# Editing a nanobody against a bacterial dehydratase

An asparagine stood out at the binding site, reaching from a helix to hydrogen-bond with the backbone of a nanobody's CDR3 loop. It belonged to the target, a putative bacterial pterin-4-alpha-carbinolamine dehydratase. All structures and binding outcomes here were computed, not measured.

Target sequence: MKRLSERAFEKLNNASKALKNNEVLEYLHQLDNWIIAKEGETSQLHKSYKFKNFIEALEFTNRIGAIAEEYNHHPAILTEWGKVEVRWWTHSVGGLHLNDFIMAEKSDGLLR

Starting nanobody: QVQLVESGGGVVQTGDSLMLSCTVSGHTFSKIGMGWFRQTPRKQREFVAAINWNGDETIYGNSVKGRFTVSRDNAKNMVYLRMNSLKPEDTAVYFCAVIAIFDESRRNEDDYAYWGQGTQVTVSS

Predicted complex (target, then binder):
């Protein structure tokens, strides 16, 4: 399976489906400290990032927002003093899609 | 690659207890769920038990509920199946496997991946 950094963001259509468990496993293995969390029936990629203070947390939040706008794919973001939680999922499939893993990798890349 | 290795199988008597272990290679297994299945000849794998990534949620097949306990030790990358009050019908090859998206409906073998080679459990009358 190709690395996430080599995969292109995909256009979604009516035939797009949530990833199967084995596909999720392969992509999750490539990510650093992301977990699968549930929001109701919907599975989401989830990671908590720590920062020195609120300013740095807010700056990271805005950088996440910028890539979300660039790819027209939007996460849930919770910003607190010294912490940002990010959740990615694909609404139209009701779960996880390759795009969510690509965005998770890009999110981590903002700190490199 | 991810590899799973079951151990602890053997021949025991009806009423005995046995503990199976599943050793997981790979540094990300503390982030995924694990399941146990069993298989006799000519049958699909039967769901036995499963446990979430942090151990806070478990599910059991109806035929083993109350007798079997699944647990995990993430520091050692291990998952266990404690089998009590064993019966001849528990005789099977036992497999461990992994699952990313875990909930109480995940009892189908198609939800699981990276299957181990299996370990034989034989329960004598």
């Amino acid at each position: 399976m190709k690395r996430l950094s080599e995969r292109a963001f995909e256009k979604l259509n009516n035939a797009s489906k949530a990833l199967k468990n084995n596909e999720v496993l392969e992509y999750l293995h490539q990510l650093d400290n992301w977990i699968i969390a549930k929001e109701g029936e919907t599975s989401q990629l989830h990671k908590s990032y720590k920062f020195k203070n609120f300013i740095e947390a807010l700056e990271f939040t805005n950088r996440i927002g910028a890539i979300a706008e660039e790819y027209n794919h939007h996460p849930a973001i919770l910003t607190e003093w010294g912490k940002v939680e990010v959740r990615w999922w694909t609404h139209s499939v009701g779960g996880l899609h390759l795009n969510d893993f690509i965005m998770a990798e890009k999110s981590d890349g903002l700190l490199r | 690659q991810v590899q799973l290795v079951e151990s602890g199988g053997g021949v025991v008597q009806t009423g005995d207890s046995l503990m199976l272990s599943c050793t997981v290679s790979g540094h990300t297994f503390s982030k995924i769920g694990m399941g146990w299945f069993r298989q006799t000849p000519r049958k699909q794998r039967e769901f036995v038990a499963a446990i979430n990534w942090n151990g806070d949620e478990t599910i059991y097949g109806n035929s083993v509920k109350g007798r079997f306990t699944v647990s995990r030790d993430n520091a050692k990358n291990m998952v266990y199946l404690r089998m009590n009050s064993l019966k001849p019908e528990d005789t099977a090859v036992y497999f461990c496997a992994v699952i990313a998206i875990f909930d109480e409906s995940r009892r189908n073998e198609d939800d699981y991946a990276y299957w181990g080679q299996g370990t034989q459990v034989t329960v004598s009358s």

Numbering is sequential along each chain and follows no antibody scheme. That asparagine, Asn21, bonded to binder Ala100 and Ile101. Nearby, target Leu25 met binder Val98, Ala100 and Tyr114. On the target's strands, Ile35 lay against binder Lys31 and Trp53, and Lys38 formed a salt bridge with binder Asp103.

Each mutant was made from, and compared with, the template, meaning the best design so far. All edits were to the binder.

## Lys31Phe/Ala100Trp/Ile101Thr

Lys31Phe/Ala100Trp/Ile101Thr was predicted to impair binding. Lys31 had hydrogen-bonded to target Asn33, while Ala100 and Ile101 held target Asn21 through their backbone. The mutant could not be placed reliably. Tryptophan may have been too bulky where alanine met target Val24 and Leu25, but no edit was isolated.

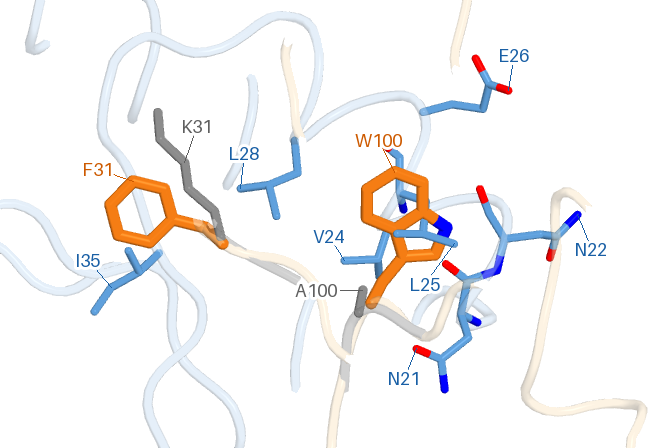
Lys31Phe and Ala100Trp are laid onto the earlier pose, with old side chains gray, new ones orange and target residues, including Asn21, Leu25 and Ile35, blue. The close-ups each come from a single predicted structure, whose polar contacts are dashed; the text follows the consensus of the predictions, so the two can differ.

## Ile32Ala/Ile99Phe/Tyr114Thr

The Ile32Ala/Ile99Phe/Tyr114Thr mutant was less likely to bind, by the model. Ile32 had grazed target Leu25 and Leu28, Ile99 had rested on Asn21, and Tyr114 had covered Leu25 and hydrogen-bonded to Glu26. No dependable pose emerged, perhaps because redistributing so much bulk spoiled the fit along the helix.

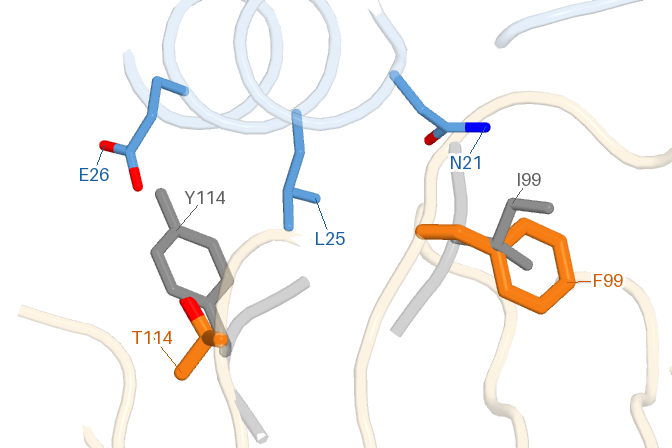
Tyr114Thr and Ile99Phe appear with target Asn21, Leu25 and Glu26.

## Asp111Ser

Asp111Ser was predicted to be beneficial and became the template. Aspartate had only brushed target Asn21, whereas serine settled against it, plausibly because a small neutral group is easier to bury than a carboxylate. Elsewhere, binder Phe102 gained a backbone hydrogen bond to target Lys38, while Asp103 lost its salt bridge and Lys31 its packing against target Asn33.

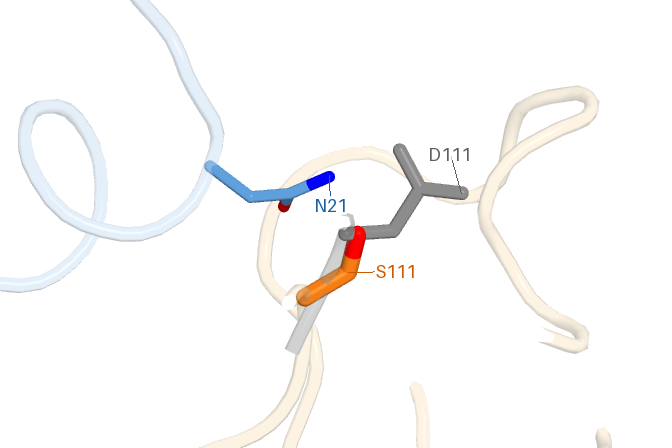
Asp111Ser is shown beside target Asn21.

## Val98Thr/Asp103Leu/Ser111Leu/Tyr114Trp

With Val98Thr/Asp103Leu/Ser111Leu/Tyr114Trp, the modelled interaction got much weaker. Val98 had leaned on target Leu25 and Ser111 on Asn21, while Tyr114 skimmed Glu26 and Asp103 had no stable partner. The mutant's placement was uncertain. A hydroxyl beside the nonpolar Leu25, or a leucine beside the polar Asn21, could have contributed.

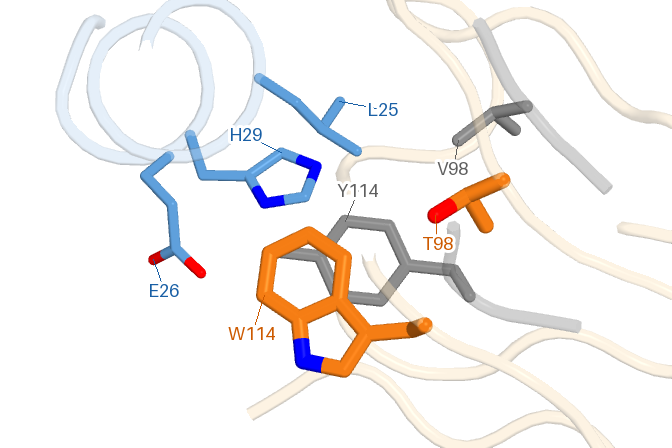
Tyr114Trp and Val98Thr appear with target Leu25, Glu26 and His29.

## Trp53His

Trp53His, in CDR2, was predicted to be neutral, so the template stayed. Tryptophan had lain against target Ile35, and the smaller histidine only grazed Ile36. The large ring's packing apparently contributed little.

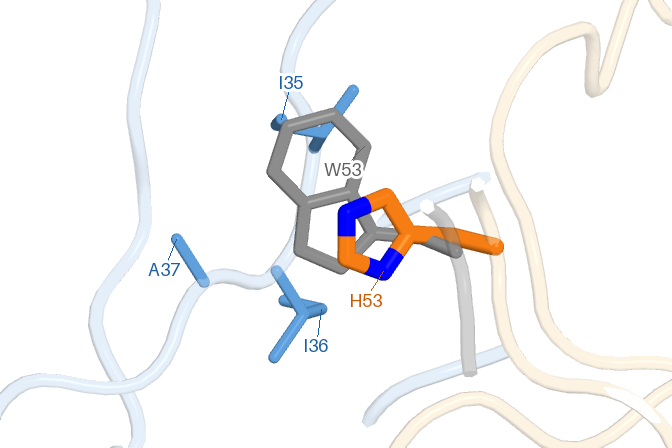
Trp53His is shown with target Ile35, Ile36 and Ala37.

## Ala113Ser

Ala113Ser left predicted binding about the same and was not adopted. Alanine had lightly touched target Leu25, and serine brushed both Asn22 and Leu25, suggesting a tolerant rim position. Binder Lys31 regained its packing against target Asn33, while Phe102 lost its bond to target Lys38.

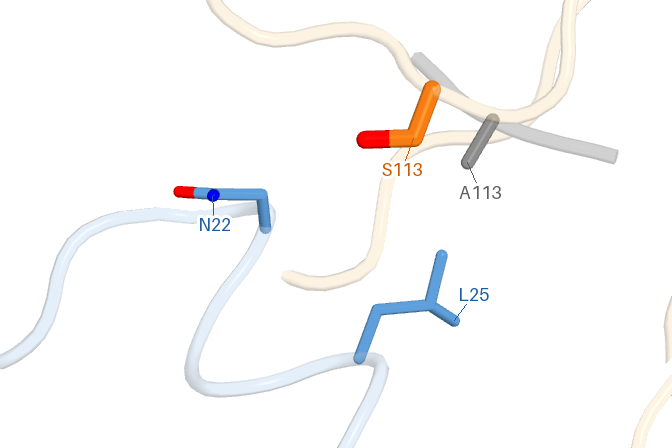
Ala113Ser appears beside target Asn22 and Leu25.

## His27Lys/Lys31Gln/Trp53His/Ala113Ser

His27Lys/Lys31Gln/Trp53His/Ala113Ser was predicted to improve binding, and all four edits entered the template. In CDR1, Lys31 had rested on target Ile35. Gln31 lay across Asn33, Trp34 and Ile35 and hydrogen-bonded to the Trp34 backbone, a natural partner for an amide.

Position 27 lost its faint contacts with that target loop, His53 met Ile35, and Ser113 stayed peripheral. Binder Thr28 gained a hydrogen bond to target His29, and Phe102 lost its bond to Lys38. Since Trp53His and Ala113Ser had each been neutral, Gln31 was a plausible contributor, though it was never separated from Lys27.

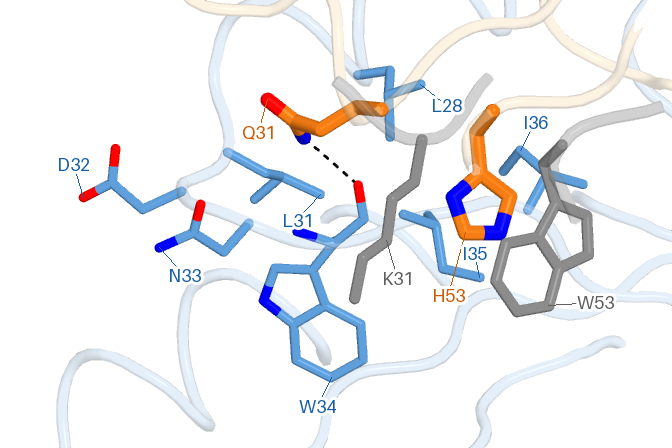
Lys31Gln and Trp53His are shown with target Leu28 and Leu31 through Ile36.

## Asp56Gly

The modelled interaction hardly changed with Asp56Gly, and the template kept its aspartate. Neither residue at this CDR2 position made lasting contact with the target.

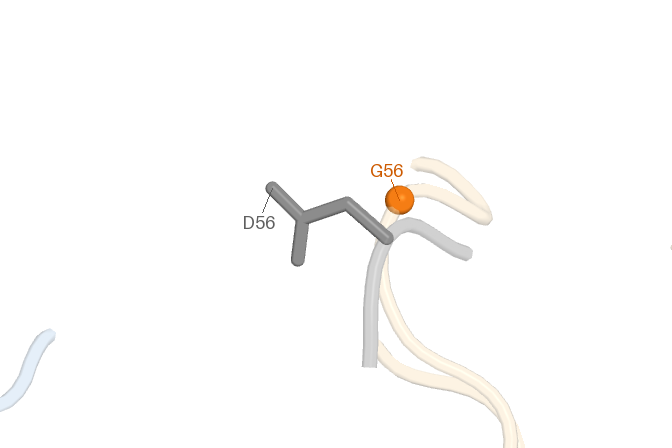
Asp56Gly is shown with no target residue near enough to draw.

## Ile101Asp/Ser111Arg/Tyr114Phe

Ile101Asp/Ser111Arg/Tyr114Phe was predicted to be strongly deleterious. Ile101 had fitted against target Asn21 and Val24, Ser111 had skimmed Asn21, and Tyr114 had hydrogen-bonded to Glu26. Without a trustworthy pose, several causes remained possible: a charge beside Val24, a long arginine crowding Asn21, or the missing tyrosine hydroxyl.

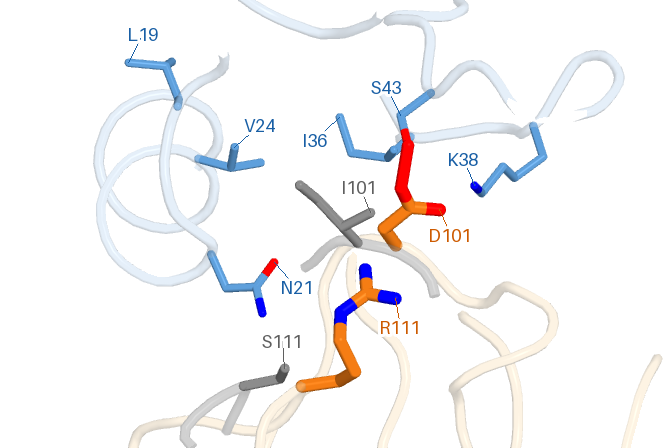
Ile101Asp and Ser111Arg appear with target residues including Asn21, Val24 and Lys38.

## Ala100Ile

Ala100Ile made the modelled interaction weaker. Alanine had nestled against target Val24 and Leu25, its backbone bonded to Asn21. Isoleucine lost that bond and met Asn21 and Ile36 in a shifted pose. CDR1 traded contacts, and binder Val98 left target Leu25. The branched side chain probably did not fit alanine's space.

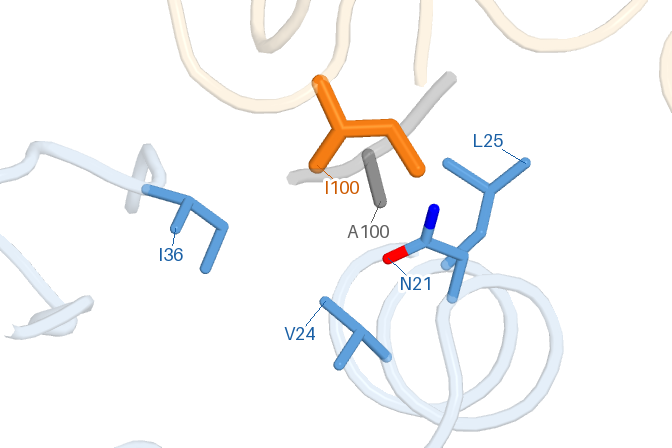
Ala100Ile is shown with target Asn21, Val24, Leu25 and Ile36.

## Gln31Phe

By the model, Gln31Phe was far less likely to bind. Glutamine had spanned target Asn33 to Ile35 and bonded to the Trp34 backbone, whereas the mutant found no convincing placement. A rigid phenyl ring cannot supply that bond and may also have crowded the loop.

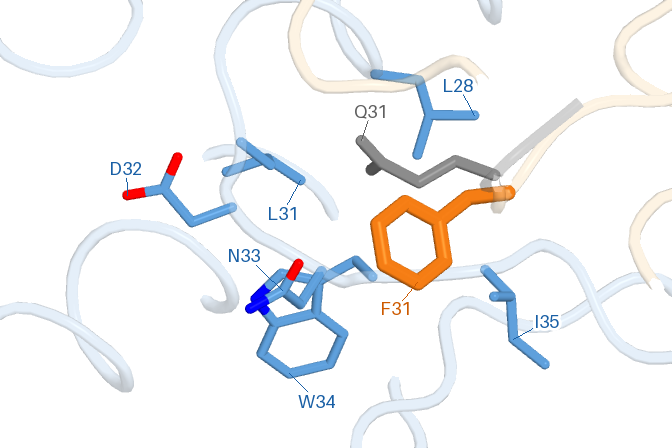
Gln31Phe appears with target Leu28 and Leu31 through Ile35.

## Val98Ile/Ala100Leu/Asp103Glu/Ser113Gly

Val98Ile/Ala100Leu/Asp103Glu/Ser113Gly was predicted to impair binding severely. Val98 and Ala100 had shared target Leu25, Asp103 had touched Lys38, and Ser113 had sat at the rim. The new pose was unresolved. Crowding by Leu100 would agree with Ala100Ile, although the other edits could also have mattered.

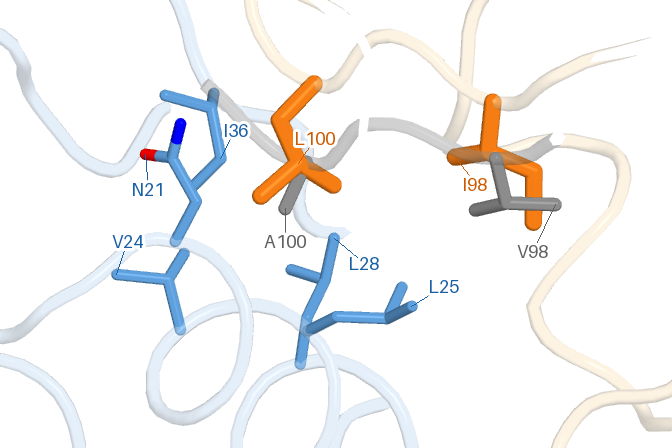
Ala100Leu and Val98Ile are shown with target residues including Val24, Leu25 and Leu28.

## Arg106Ala/Asn108Tyr/Ser111Gln

With Arg106Ala/Asn108Tyr/Ser111Gln, the modelled interaction got much stronger, and this mutant became the template. Ser111 had scarcely reached target Asn21, but the longer glutamine hydrogen-bonded to it. Binder Gln31 added a bond to the backbone of target Leu31, and Asp103 recovered its salt bridge with Lys38.

Positions 106 and 108 had no persistent target contact before or after. Pairing between the Gln111 and Asn21 amides was the most direct explanation, but the other edits may have helped by altering the loop's shape or charge.

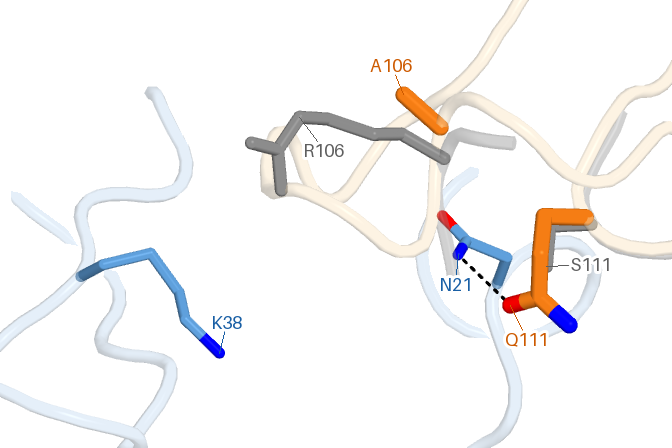
Ser111Gln and Arg106Ala appear with target Asn21 and Lys38.

## Gln31Asp/Ile32Tyr/Ala100Leu/Asp103Asn

The prediction for Gln31Asp/Ile32Tyr/Ala100Leu/Asp103Asn was strongly deleterious. Gln31 had bonded to the target's backbone, Ile32 and Ala100 had faced its helix, and Asp103 had paired with Lys38. No reliable pose remained. The edits removed a hydrogen-bond donor, added bulk and neutralized a salt-bridge partner, and any of these could have been responsible.

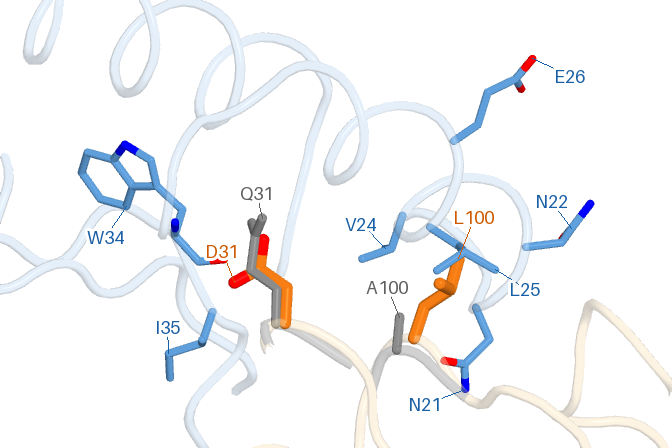
Gln31Asp and Ala100Leu are laid onto the earlier pose, near target residues including Asn21, Leu25 and Trp34.

## Ile99Leu

Ile99Leu was predicted to impair binding greatly. Isoleucine had only grazed target Asn21 in this template, and leucine made no consistent contact. So small a change in contacts did not explain the result, though isoleucine's branching may have supported the shape of CDR3.

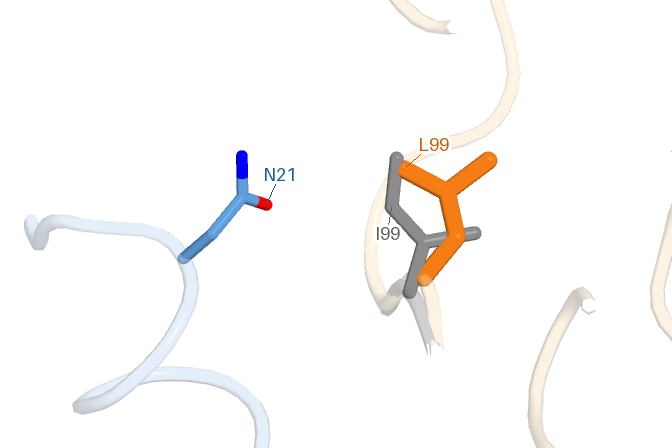
Ile99Leu is shown near target Asn21.

## Ala100Ser

The Ala100Ser mutant was much less likely to bind, by the model. Serine kept alanine's contacts and added hydrogen bonding to target Asn21, including its backbone. Binder Val2 reached target His29, while Gln31 lost its bond to target Leu31. These contacts did not readily account for the outcome. Burying a hydroxyl against target Val24 and Leu25 may have cost more than the new bonds repaid.

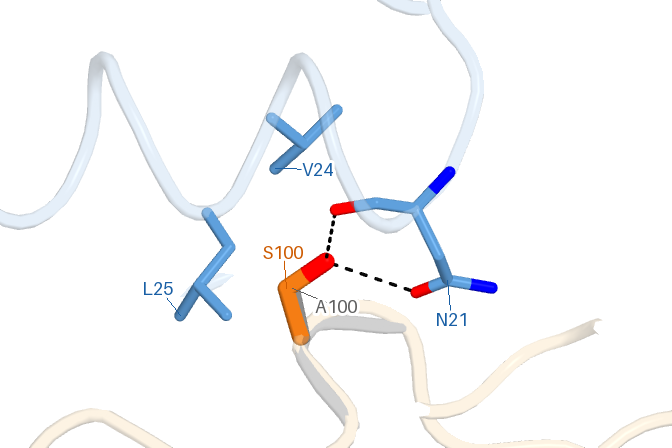
Ala100Ser appears with target Asn21, Val24 and Leu25.

## Ile32Arg

Ile32Arg made the modelled interaction far weaker. Isoleucine had lightly touched target Leu25 and Leu28, and the mutant had no credible pose. A long, charged side chain probably suited neither those leucines nor the local packing of CDR1.

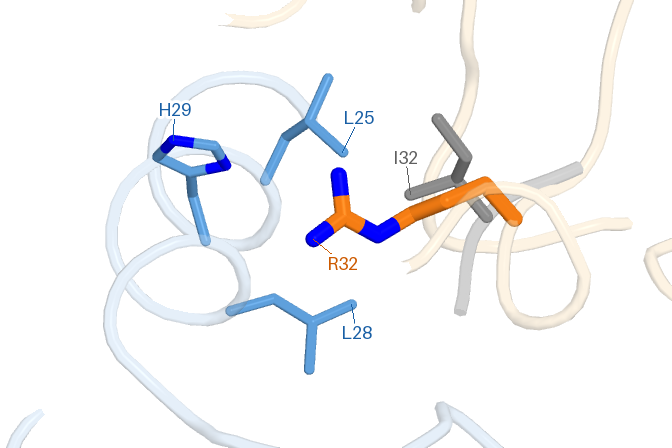
Ile32Arg is shown with target Leu25, Leu28 and His29.

## The final design

The best design was the Arg106Ala/Asn108Tyr/Ser111Gln mutant, which also carried His27Lys/Lys31Gln/Trp53His/Ala113Ser. It was predicted to be far more likely to bind than the starting nanobody, and its interface was modelled with confidence.

Final sequence: QVQLVESGGGVVQTGDSLMLSCTVSGKTFSQIGMGWFRQTPRKQREFVAAINHNGDETIYGNSVKGRFTVSRDNAKNMVYLRMNSLKPEDTAVYFCAVIAIFDESARYEDQYSYWGQGTQVTVSS

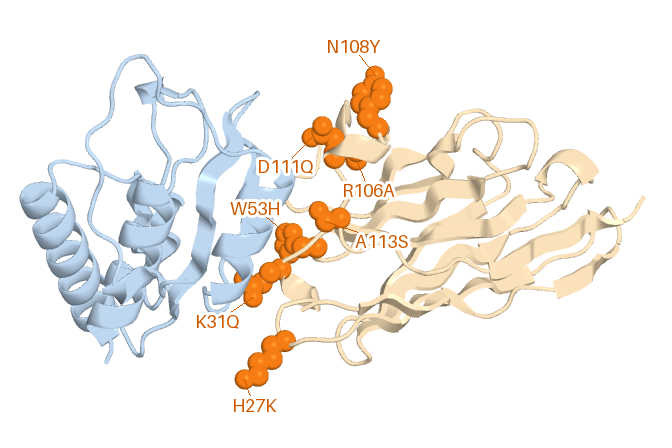
The whole final complex shows the target in pale blue and the binder in pale orange, with side chains that differ from the start as orange spheres.

## What this target wanted from a binder

Along the target's helix, the predictions favored a snug, nonpolar CDR3 surface, with Val98, Ala100 and Tyr114 on Leu25 and Ile101 on Val24. Position 100 appeared to need a side chain both small and nonpolar, since isoleucine and serine each fared worse than alanine. Target Asn21 was best served by the backbone of Ala100 and Ile101 plus a neutral polar residue at 111, finally glutamine.

Beside the target's loop and strand, the favored design used binder Gln31 to hydrogen-bond with the backbone of Leu31 and Trp34. Binder Thr28 bonded to target His29, and Asp103 paired with Lys38. Positions 53, 56 and 113 tolerated the single edits tried.

The predictions argued against bulk or a hydroxyl at binder position 100, phenylalanine at 31, arginine at 32 and leucine at 99. They favored keeping isoleucine at both 32 and 99, even though those residues made little contact with the target.